# Side-chain swaps in an antibody Fv against an HRDC domain

The target is the HRDC domain of exosome complex component 10 homolog from Drosophila melanogaster.

Target sequence: DNRQLYALRGIFEWRDATARSEDESYGYVLPNHMMLQIAESLPREMQGILACCNPIPPLVRQQLHTLHQIVLKARDQPLVK

Starting Fv, with each chain numbered sequentially: VH: QVQLVQSGAEVKKPGSSVKVSCKASGYTFTSFYISWVRQAPGQGLEWMGRINPSNGGTNYAQKFQGRVTITADKSTSTAYMELSSLRSEDTAVYYCAREKRLPTGKFRISYWGQGTTVTVSS VL: QSVLTQPPSASGTPGQRVTISCSGSSSNFASLGINWYQQLPGTAPKLLIYDNSFHYRGVPDRFSGSKSGTSASLAISGLQSEDEADYYCAATDSSGRDSVFGGGIKLTVL

Co-folded model of the target and the binder:
Amino acid sequence: DNRQLYALRGIFEWRDATARSEDESYGYVLPNHMMLQIAESLPREMQGILACCNPIPPLVRQQLHTLHQIVLKARDQPLVK
Amino acid sequence: QVQLVQSGAEVKKPGSSVKVSCKASGYTFTSFYISWVRQAPGQGLEWMGRINPSNGGTNYAQKFQGRVTITADKSTSTAYMELSSLRSEDTAVYYCAREKRLPTGKFRISYWGQGTTVTVSS
Amino acid sequence: QSVLTQPPSASGTPGQRVTISCSGSSSNFASLGINWYQQLPGTAPKLLIYDNSFHYRGVPDRFSGSKSGTSASLAISGLQSEDEADYYCAATDSSGRDSVFGGGIKLTVL
């Protein structure tokens, strides 16, 4: 739905910015399959984000609060269709 | 955009010293190591040493221990490599490079300067 | 120390897949994170792959890295004429302090 797409866009942008600032690959920051699972499930809690990540990427753990806010903002979007 | 801009080519006599500069821009200078790597004509890459600009700590390859000094000036975001007691076999292109210490403790270079040609001839 | 060994040259034909190797002693090779650099003629090296298999940003997907036992490989699929270059493997040595490069391999595209 539109909230999942909103989350995916936000996580993608976070990953791109983090990869540039940390000088790491996109896959090191957050593999694509984990990014898609977080956006699909739209976890309400930080622990739900971690549950999508096995193993948990170090930069995800380090910036969990930022990712959580991105997901919460996506959850707050009005549903369309 | 990360840039490492090195000083110009040098021609030196044996026994003298050379000091090459490396001006960094486009990132927080103290957040990454600077390594120096040289390449003699027709030869491979040879790591010389590194510096942590945040604290000035250095690590030199054994081959260059005692002849190389690497420094960094945080106020100008510039690293320097000085090689003393030059010999003809020190003729090479000298590169500075931005190096990250990965969480595993291992190092990886991502950005390279354009290189500085140093020619040592009598 | 030259603990990383590369053959001096390799060749391939356009469109094919070529594999470039890097080997070392079994005593420390398994623990290394292998980085791969491409050096086009007259230019500074460029990071392709690091820590065995991570793509650096902007590197085409046709480049891939792997490591097994005492050997690491850089594979180039869909070989192109512009891939003709010198390729170096590199790692942090067993002390954790020094960087080391392999001797380099010249790839010719026929």
């Amino acid at each position: 739905d539109n909230r999942q797409l909103y989350a995916l866009r936000g996580i993608f942008e976070w990953r791109d910015a983090t990869a540039r600032s940390e000088d790491e690959s996109y896959g090191y920051v957050l593999p694509n399959h984990m990014m898609l699972q977080i956006a699909e499930s739209l976890p309400r809690e930080m622990q739900g984000i971690l549950a999508c990540c096995n193993p948990i990427p170090p930069l995800v753990r380090q910036q969990l609060h930022t990712l959580h806010q991105i997901v919460l903002k996506a959850r707050d979007q009005p549903l369309v269709k | 955009q990360v840039q490492l801009v090195q000083s110009g080519a040098e021609v030196k006599k044996p026994g003298s010293s050379v000091k090459v500069s490396c001006k960094a821009s486009g990132y927080t200078f103290t957040s990454f190591y600077i390594s120096w790597v040289r390449q003699a004509p027709g030869q491979g890459l040879e790591w010389m040493g590194r510096i942590n600009p945040s604290n000035g700590g250095t690590n030199y390859a054994q081959k260059f221990q005692g002849r190389v000094t690497i420094t960094a000036d945080k106020s100008t975001s510039t690293a320097y490599m000085e090689l003393s007691s030059l010999r003809s076999e020190d003729t090479a292109v000298y590169y500075c490079a931005r190096e990250k210490r990965l969480p595993t403790g291992k190092f990886r270079i991502s950005y390279w300067g354009q290189g500085t040609t140093v020619t040592v001839s009598s | 120390q030259s603990v990383l060994t590369q053959p001096p040259s390799a060749s391939g034909t356009p469109g094919q897949r070529v594999t470039i190797s890097c080997s070392g002693s079994s005593s420390n090779f398994a623990s290394l994170g292998i980085n791969w650099y491409q050096q086009l003629p007259g230019t500074a090296p460029k990071l392709l792959i690091y820590d065995n298999s991570f793509h650096y940003r902007g590197v085409p997907d046709r480049f891939s890295g792997s490591k097994s036992g005492t050997s690491a490989s850089l594979a180039i699929s869909g070989l192109q004429s512009e891939d003709e270059a010198d390729y170096y493997c590199a790692a942090t040595d067993s002390s954790g302090r020094d960087s080391v490069f392999g001797g380099g391999i010249k790839l010719t595209v026929l």

Nothing here is measured; every structure and outcome is a computed prediction.

## CDR-H3 and CDR-L2

Trial 1 makes the swaps H:P103I/H:R108Y in CDR-H3 (H: and L: mark the binder's heavy and light chains; target residues have no prefix). H:Pro103 grazes Glu24 and Tyr28, while H:Arg108 forms a salt bridge with Asp23 and hydrogen-bonds to its backbone. Relative to the parent, the best design so far, the predicted interaction is weaker. No reliable pose emerges. Losing the charge pair is a plausible cause, though neither swap is isolated.

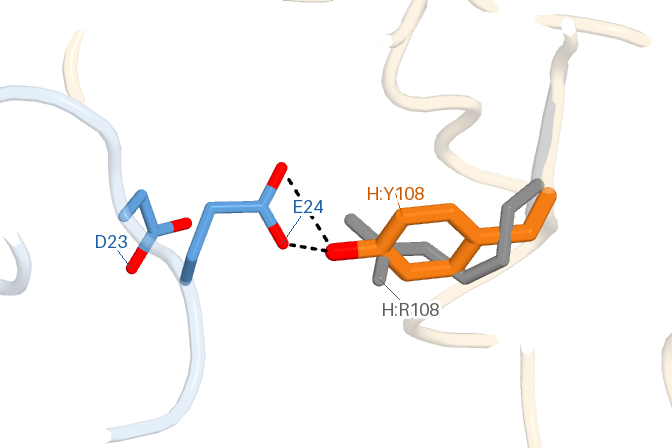
H:R108Y near Asp23 and Glu24, with the old binder overlaid on the new pose, the old side chain gray, the new one orange and target residues blue. Each close-up shows one of several predicted models, with close polar atoms joined by dashes; the text goes by what most predictions agree on, which may be fewer bonds.

Trial 2 tests H:P103Y/L:F54M, replacing the same proline and the CDR-L2 ring that rests against Tyr28. This variant is predicted to bind worse than the parent. Its placement is uncertain, but flexible methionine may match Tyr28 less well than a flat ring does, or tyrosine may fit poorly in CDR-H3.

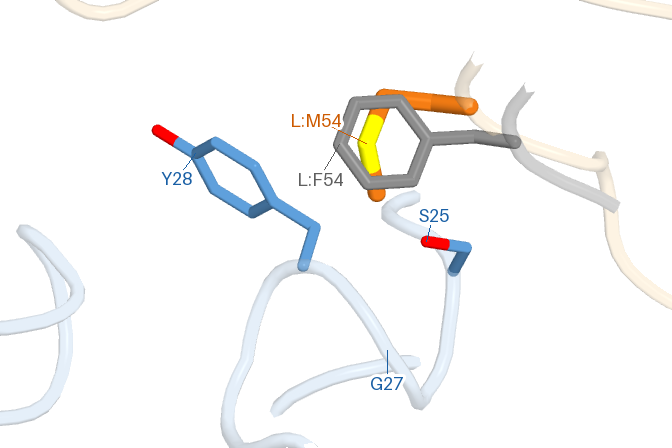
L:F54M beside target Ser25, Gly27 and Tyr28.

Trial 3 is L:R57Y. In CDR-L2, L:Arg57 pairs with Asp23, hydrogen-bonds to the backbone of Ala19 and Glu24, and lies against Ala19 and Tyr26. The swap is expected to leave the Fv a weaker binder, so the starting design remains the parent. The new contacts are unresolved; presumably tyrosine cannot replace a group that supplies both positive charge and hydrogen bond donors.

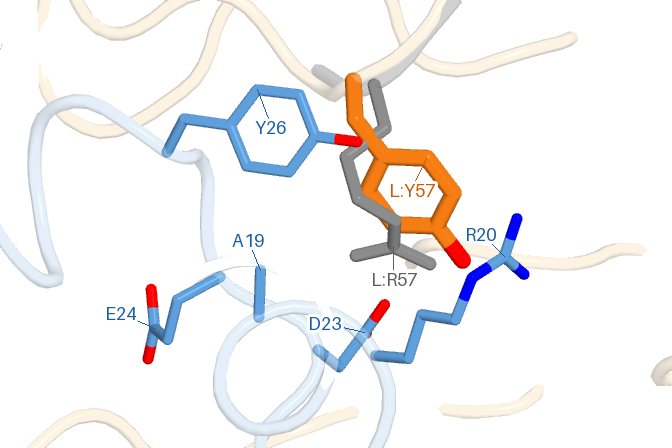
L:R57Y among target Ala19, Arg20, Asp23, Glu24 and Tyr26.

Trial 4 combines L:F54Y/L:H55R in CDR-L2, where L:Phe54 meets Tyr28 and L:His55 only brushes Ser25. The pair is predicted to benefit binding, and both swaps are carried forward. L:Tyr54 still meets Tyr28, and L:Arg55 stays in marginal contact with Ser25. The contacts do not explain the gain, and this trial cannot separate the added hydroxyl from the added charge.

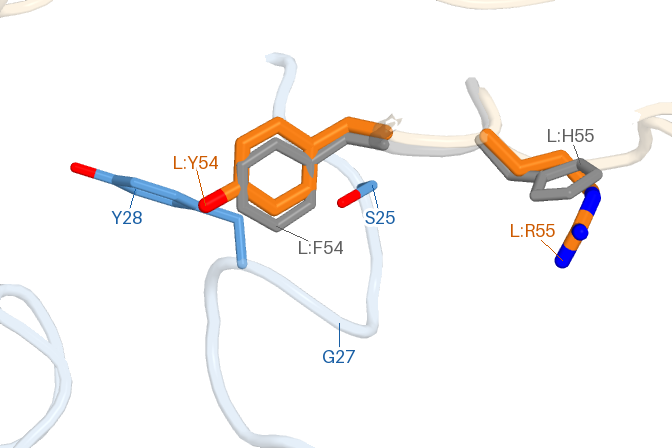
L:F54Y/L:H55R with target Ser25, Gly27 and Tyr28.

## Around target Glu22 to Tyr28

Trial 5 puts H:F32R into CDR-H1, where the phenylalanine leans on Asp23. The modelled interaction is about as strong as the parent's, and the swap is not kept. H:Arg32 hydrogen-bonds to the Glu22 backbone. H:Lys100 gains packing against Glu24 but loses its packing and salt bridge with Glu22, and H:Arg108 loses its salt bridge with Asp23. The extra charge seems to redistribute contacts without net benefit.

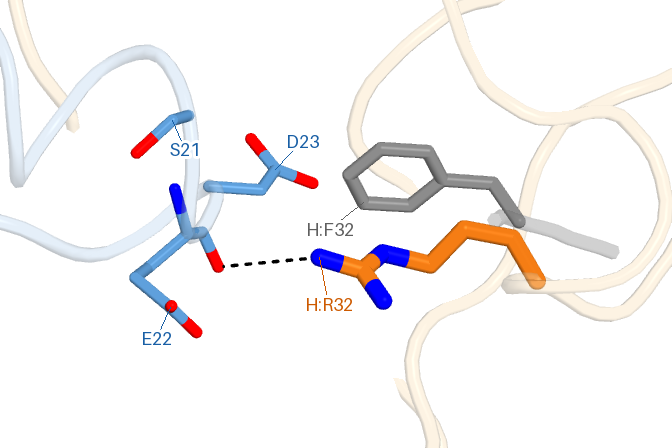
H:F32R near target Ser21, Glu22 and Asp23.

Trial 6 is L:R57V. In this parent, the arginine touches Arg20 in addition to its earlier partners, Ala19, Asp23, Glu24 and Tyr26. The variant is predicted to bind far worse and has no dependable pose. Short, nonpolar valine can form neither the salt bridge nor the side-chain hydrogen bonds, and probably fills less of the site than tyrosine would.

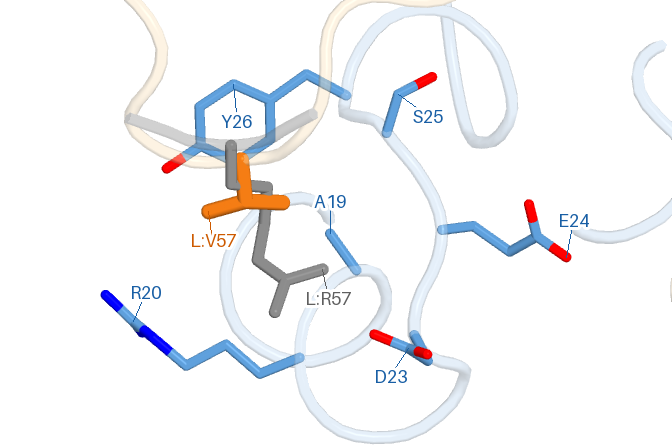
L:R57V with target Ala19, Arg20 and Asp23 through Tyr26.

Trial 7 tests H:R98Y/L:Y50H. H:Arg98 in CDR-H3 forms a salt bridge with Asp23. The framework residue L:Tyr50 lies across Glu24 and Ser25, hydrogen-bonding to Glu24 and the Ser25 backbone. These swaps are expected to leave a much weaker binder. The complex is unresolved, but one swap removes a charge partner and the other shortens a hydrogen-bonding side chain, so either could be responsible.

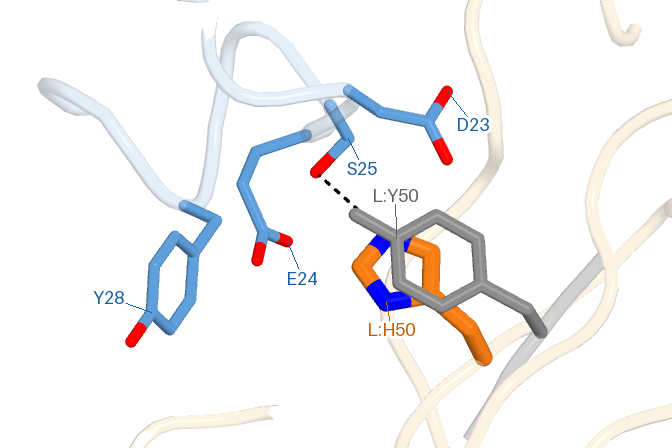
L:Y50H beside target Asp23, Glu24, Ser25 and Tyr28.

Trial 8, H:F32Y, adds a hydroxyl to the CDR-H1 ring next to Asp23. It is predicted to be roughly neutral for binding, and the parent stands. H:Tyr32 keeps the Asp23 contact. H:Arg108 gains a salt bridge with Glu24 and L:Tyr54 reaches Gly27, while H:Lys100 gives up its packing and salt bridge with Glu22 and L:Arg57 loses touch with Arg20. These shifts appear to cancel.

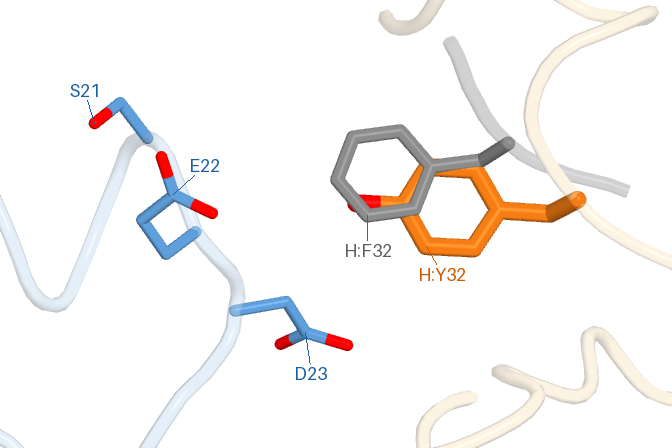
H:F32Y near target Ser21, Glu22 and Asp23.

Trial 9, L:Y54F, removes the hydroxyl from the ring against Tyr28 while retaining L:Arg55. The reversal weakens the computed interaction relative to the parent. This isolates the hydroxyl and suggests that L:Tyr54 contributes to the gain in trial 4. How it helps is unclear: the variant cannot be placed reliably, and the parent shows no hydrogen bond from this tyrosine to the target.

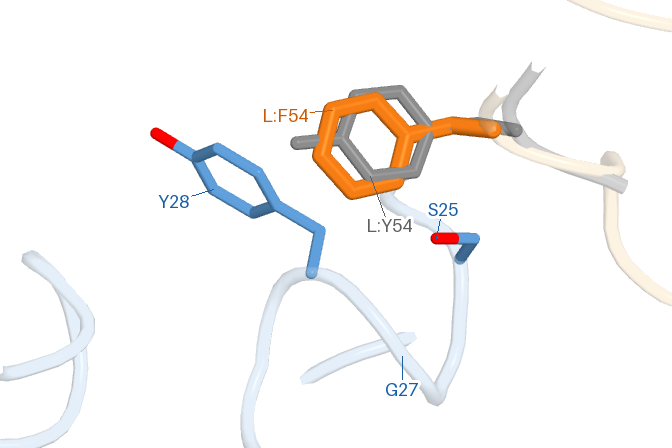
L:Y54F beside target Ser25, Gly27 and Tyr28.

Trial 10 pairs H:F32Y/L:Y50N, changing the ring on Asp23 and the framework tyrosine that holds Glu24 and Ser25. Predicted binding is far worse than the parent's, with no trustworthy pose. Since H:F32Y alone is about neutral, L:Y50N is the likely cause. Asparagine can hydrogen-bond, but probably lacks the reach and broad face needed along this target loop.

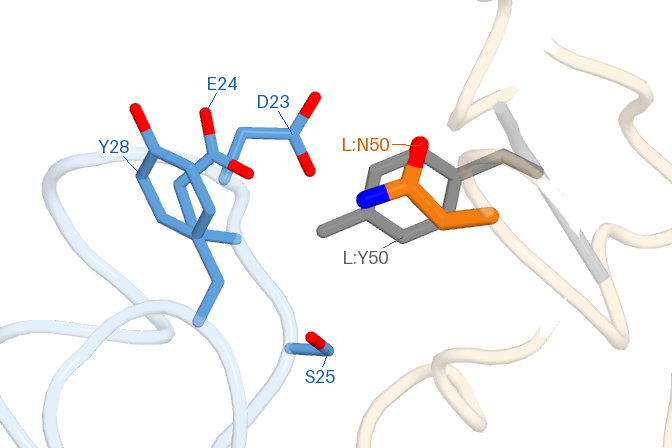
L:Y50N with target Asp23, Glu24, Ser25 and Tyr28.

Trial 11 makes L:Y56N/L:R57Y in CDR-L2. L:Tyr56 presses against Asp23 and hydrogen-bonds to it, while L:Arg57 pairs with the same aspartate and holds the nearby backbone. The resulting Fv is modelled as a much weaker binder. Its contacts cannot be assigned. The drop is larger than for L:R57Y alone, hinting that L:Tyr56 matters too, although the two trials have different parents.

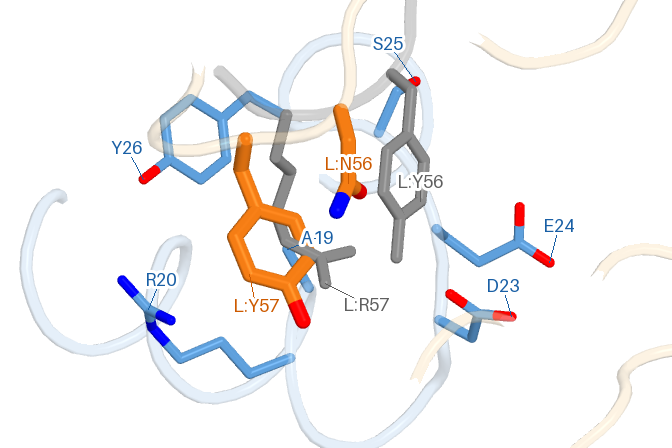
L:Y56N/L:R57Y among target Ala19, Arg20 and Asp23 through Tyr26.

## The contact loops and their surroundings

Trial 12 tests H:S31T/H:F107W, in CDR-H1 and CDR-H3 respectively. Neither old residue has a lasting contact with the target. The pair is predicted to improve binding and joins the parent. Neither new residue holds a contact either, but H:Phe32 now also rests against Glu22. The larger side chains may help position their neighbours H:Phe32 and H:Arg108, though neither swap can be credited alone.

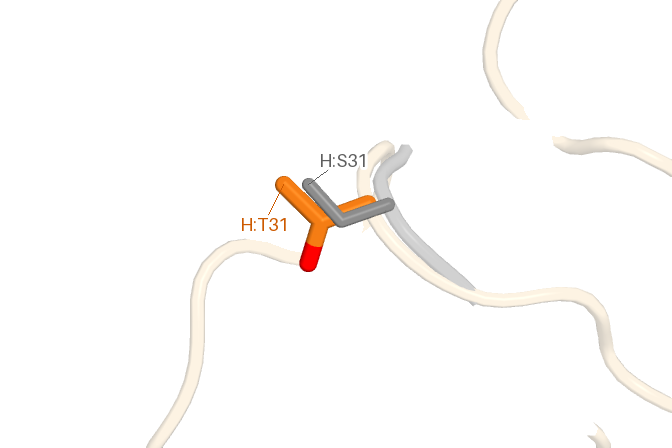
H:S31T, with no target residue near enough to draw.

Trial 13 is H:R108K/L:R55H. H:Arg108 engages both the charge and the backbone of Asp23, whereas L:Arg55 only skims Ser25. Relative to the parent, the swaps make the predicted interaction much weaker. No clear pose results. Lysine keeps the charge but lacks arginine's wide, planar guanidinium group, so it may be unable to span side chain and backbone. The return to L:His55 could also contribute.

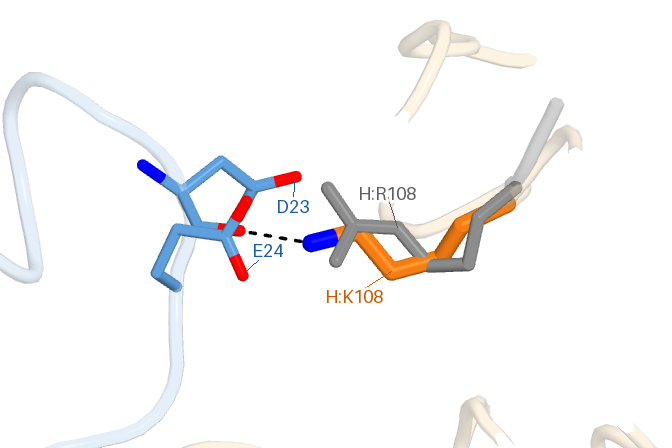
H:R108K near target Asp23 and Glu24.

Trial 14 makes H:G57E/L:A30G, at CDR-H2 and CDR-L1 positions with no persistent target contact. The variant is expected to bind about as well as the parent and is not kept. Neither replacement engages the target, and the added glutamate is presumably too far from the acidic patch to be repelled.

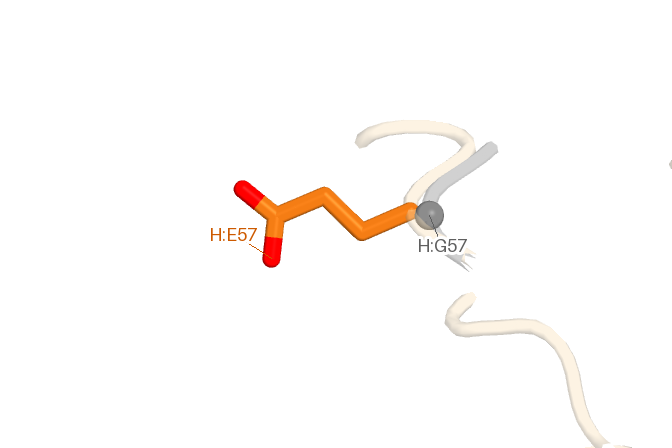
H:G57E, with no target residue within drawing range.

Trial 15 is H:P103L, replacing the CDR-H3 proline that lightly touches Glu24 and Tyr28. Leucine is expected to make the Fv a stronger binder, and it is carried forward. H:Leu103 settles against Pro58, in a target helix, suggesting a useful hydrophobic contact outside the acidic patch. Isoleucine and tyrosine at this position came with other swaps in trials 1 and 2, so their own effects remain unknown.

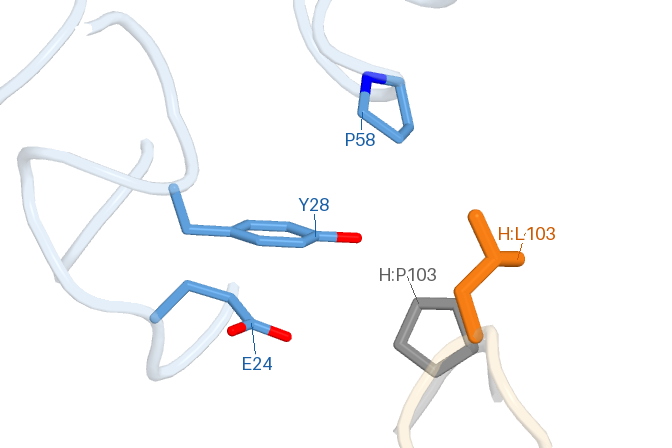
H:P103L with target Glu24, Tyr28 and Pro58.

Trial 16 applies L:Y54Q to the CDR-L2 tyrosine, which now lies against both Gly27 and Tyr28. The swap is predicted to be detrimental to binding. L:Gln54 hydrogen-bonds to Ser25 but loses the ring's packing, apparently a poor exchange. Together with trial 9, this suggests that the position benefits from both the aromatic ring and its hydroxyl.

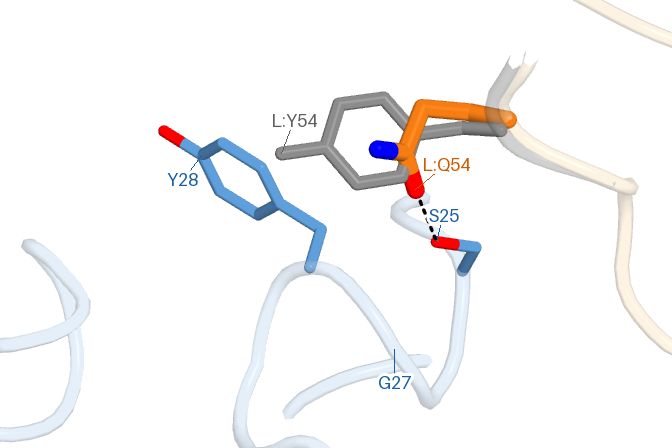
L:Y54Q beside target Ser25, Gly27 and Tyr28.

Trial 17 combines H:N55D/H:R108K. H:Asn55 in CDR-H2 has no regular target partner, and H:Arg108 still grips Asp23. The variant is computed to bind far worse than the parent, and its pose is uncertain. H:R108K now appears in two large losses with different companions, suggesting that positive charge alone is insufficient there.

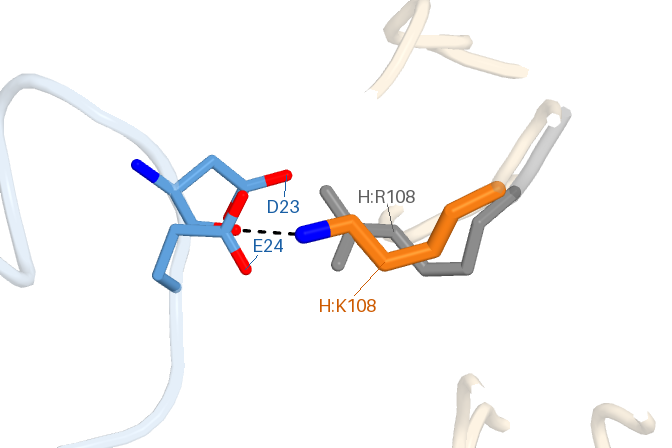
H:R108K beside target Asp23 and Glu24.

Trial 18 tests L:Y54I/L:R57H. L:Tyr54 covers Gly27 and Tyr28; L:Arg57 retains its Asp23 salt bridge and backbone hydrogen bonds, though it sits near the similarly charged Arg20. The swaps are expected to leave a much weaker binder. With no reliable structure, the cause is an inference: any relief of repulsion from Arg20 seems outweighed by losing the arginine's bonds, the tyrosine's packing, or both.

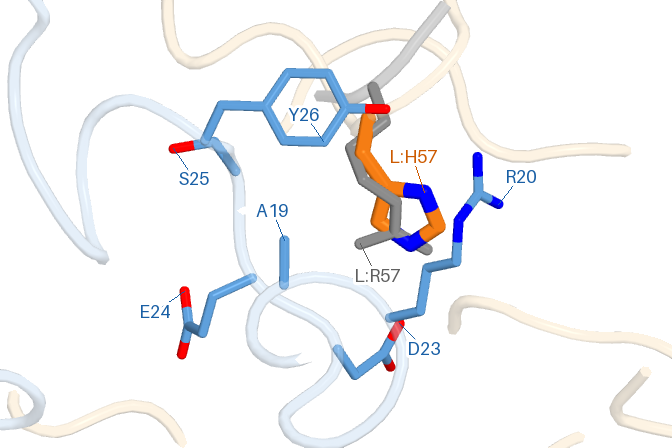
L:R57H among target Ala19, Arg20 and Asp23 through Tyr26.

Trial 19 makes H:N55D/H:R101K, in CDR-H2 and CDR-H3, where neither residue consistently touches the target. The pair is predicted to be about neutral for binding and is not adopted. The new residues also form no lasting contacts. The apparent tolerance of H:N55D points to H:R108K as the main liability in trial 17.

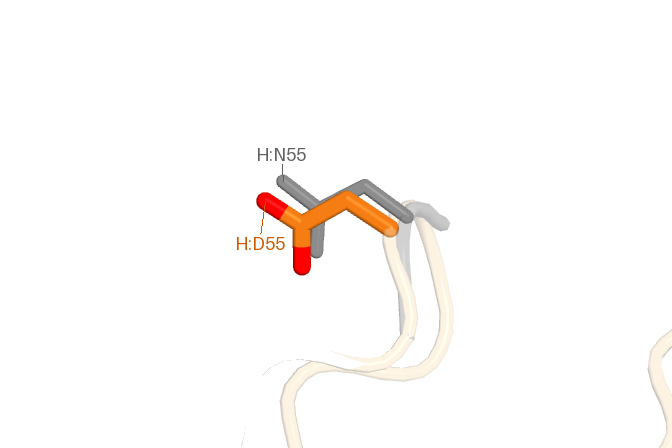
H:N55D, with no target residue close enough to show.

## The whole interface

The best design is the one from trial 15, carrying H:S31T/H:P103L/H:F107W/L:F54Y/L:H55R. It is predicted to bind far better than the starting Fv, with moderate confidence in the modelled interface.

Final sequence: VH: QVQLVQSGAEVKKPGSSVKVSCKASGYTFTTFYISWVRQAPGQGLEWMGRINPSNGGTNYAQKFQGRVTITADKSTSTAYMELSSLRSEDTAVYYCAREKRLLTGKWRISYWGQGTTVTVSS VL: QSVLTQPPSASGTPGQRVTISCSGSSSNFASLGINWYQQLPGTAPKLLIYDNSYRYRGVPDRFSGSKSGTSASLAISGLQSEDEADYYCAATDSSGRDSVFGGGIKLTVL

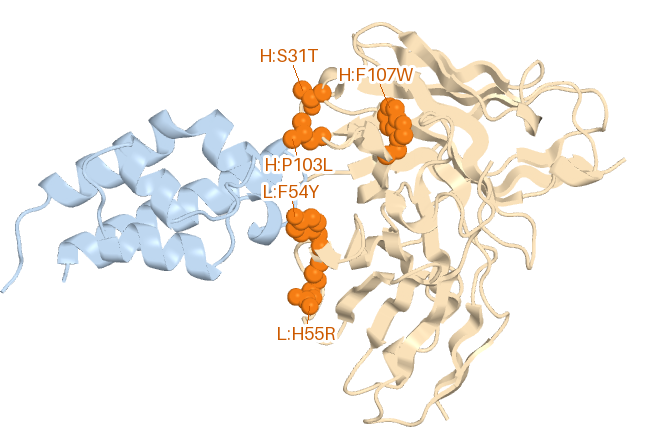
The final complex, with the target pale blue, the binder pale orange and side chains that differ from the start as orange spheres.

The predictions favor a binder that surrounds the target's acidic Glu22, Asp23 and Glu24 with positive charges and hydrogen bond donors. Asp23 is the centre, forming salt bridges with H:Arg98, H:Arg108 and L:Arg57 and hydrogen bonds with H:Ser110 and L:Tyr56. H:Lys100 pairs with the flanking glutamates, although neither it nor H:Ser110 is tested by a swap. The case for arginine is clearest at L:Arg57 and H:Arg108, which also bond to the target's backbone.

Around this centre, the models prefer tyrosine at L:Tyr50, along Glu24 and Ser25, and at L:Tyr54, against Gly27 and Tyr28, with hydrophobic H:Leu103 reaching Pro58. H:Phe32 accepts tyrosine or arginine without clear gain. H:Thr31 and H:Trp107 are favored as a pair, perhaps indirectly, while the separate value of L:Arg55 is unknown.

The predictions argue against replacing the arginines around Asp23, even with lysine in the case of H:Arg108, and against shrinking the contact tyrosines or trading their packing for a small polar contact. They favor keeping that network intact and adding packing at its edge.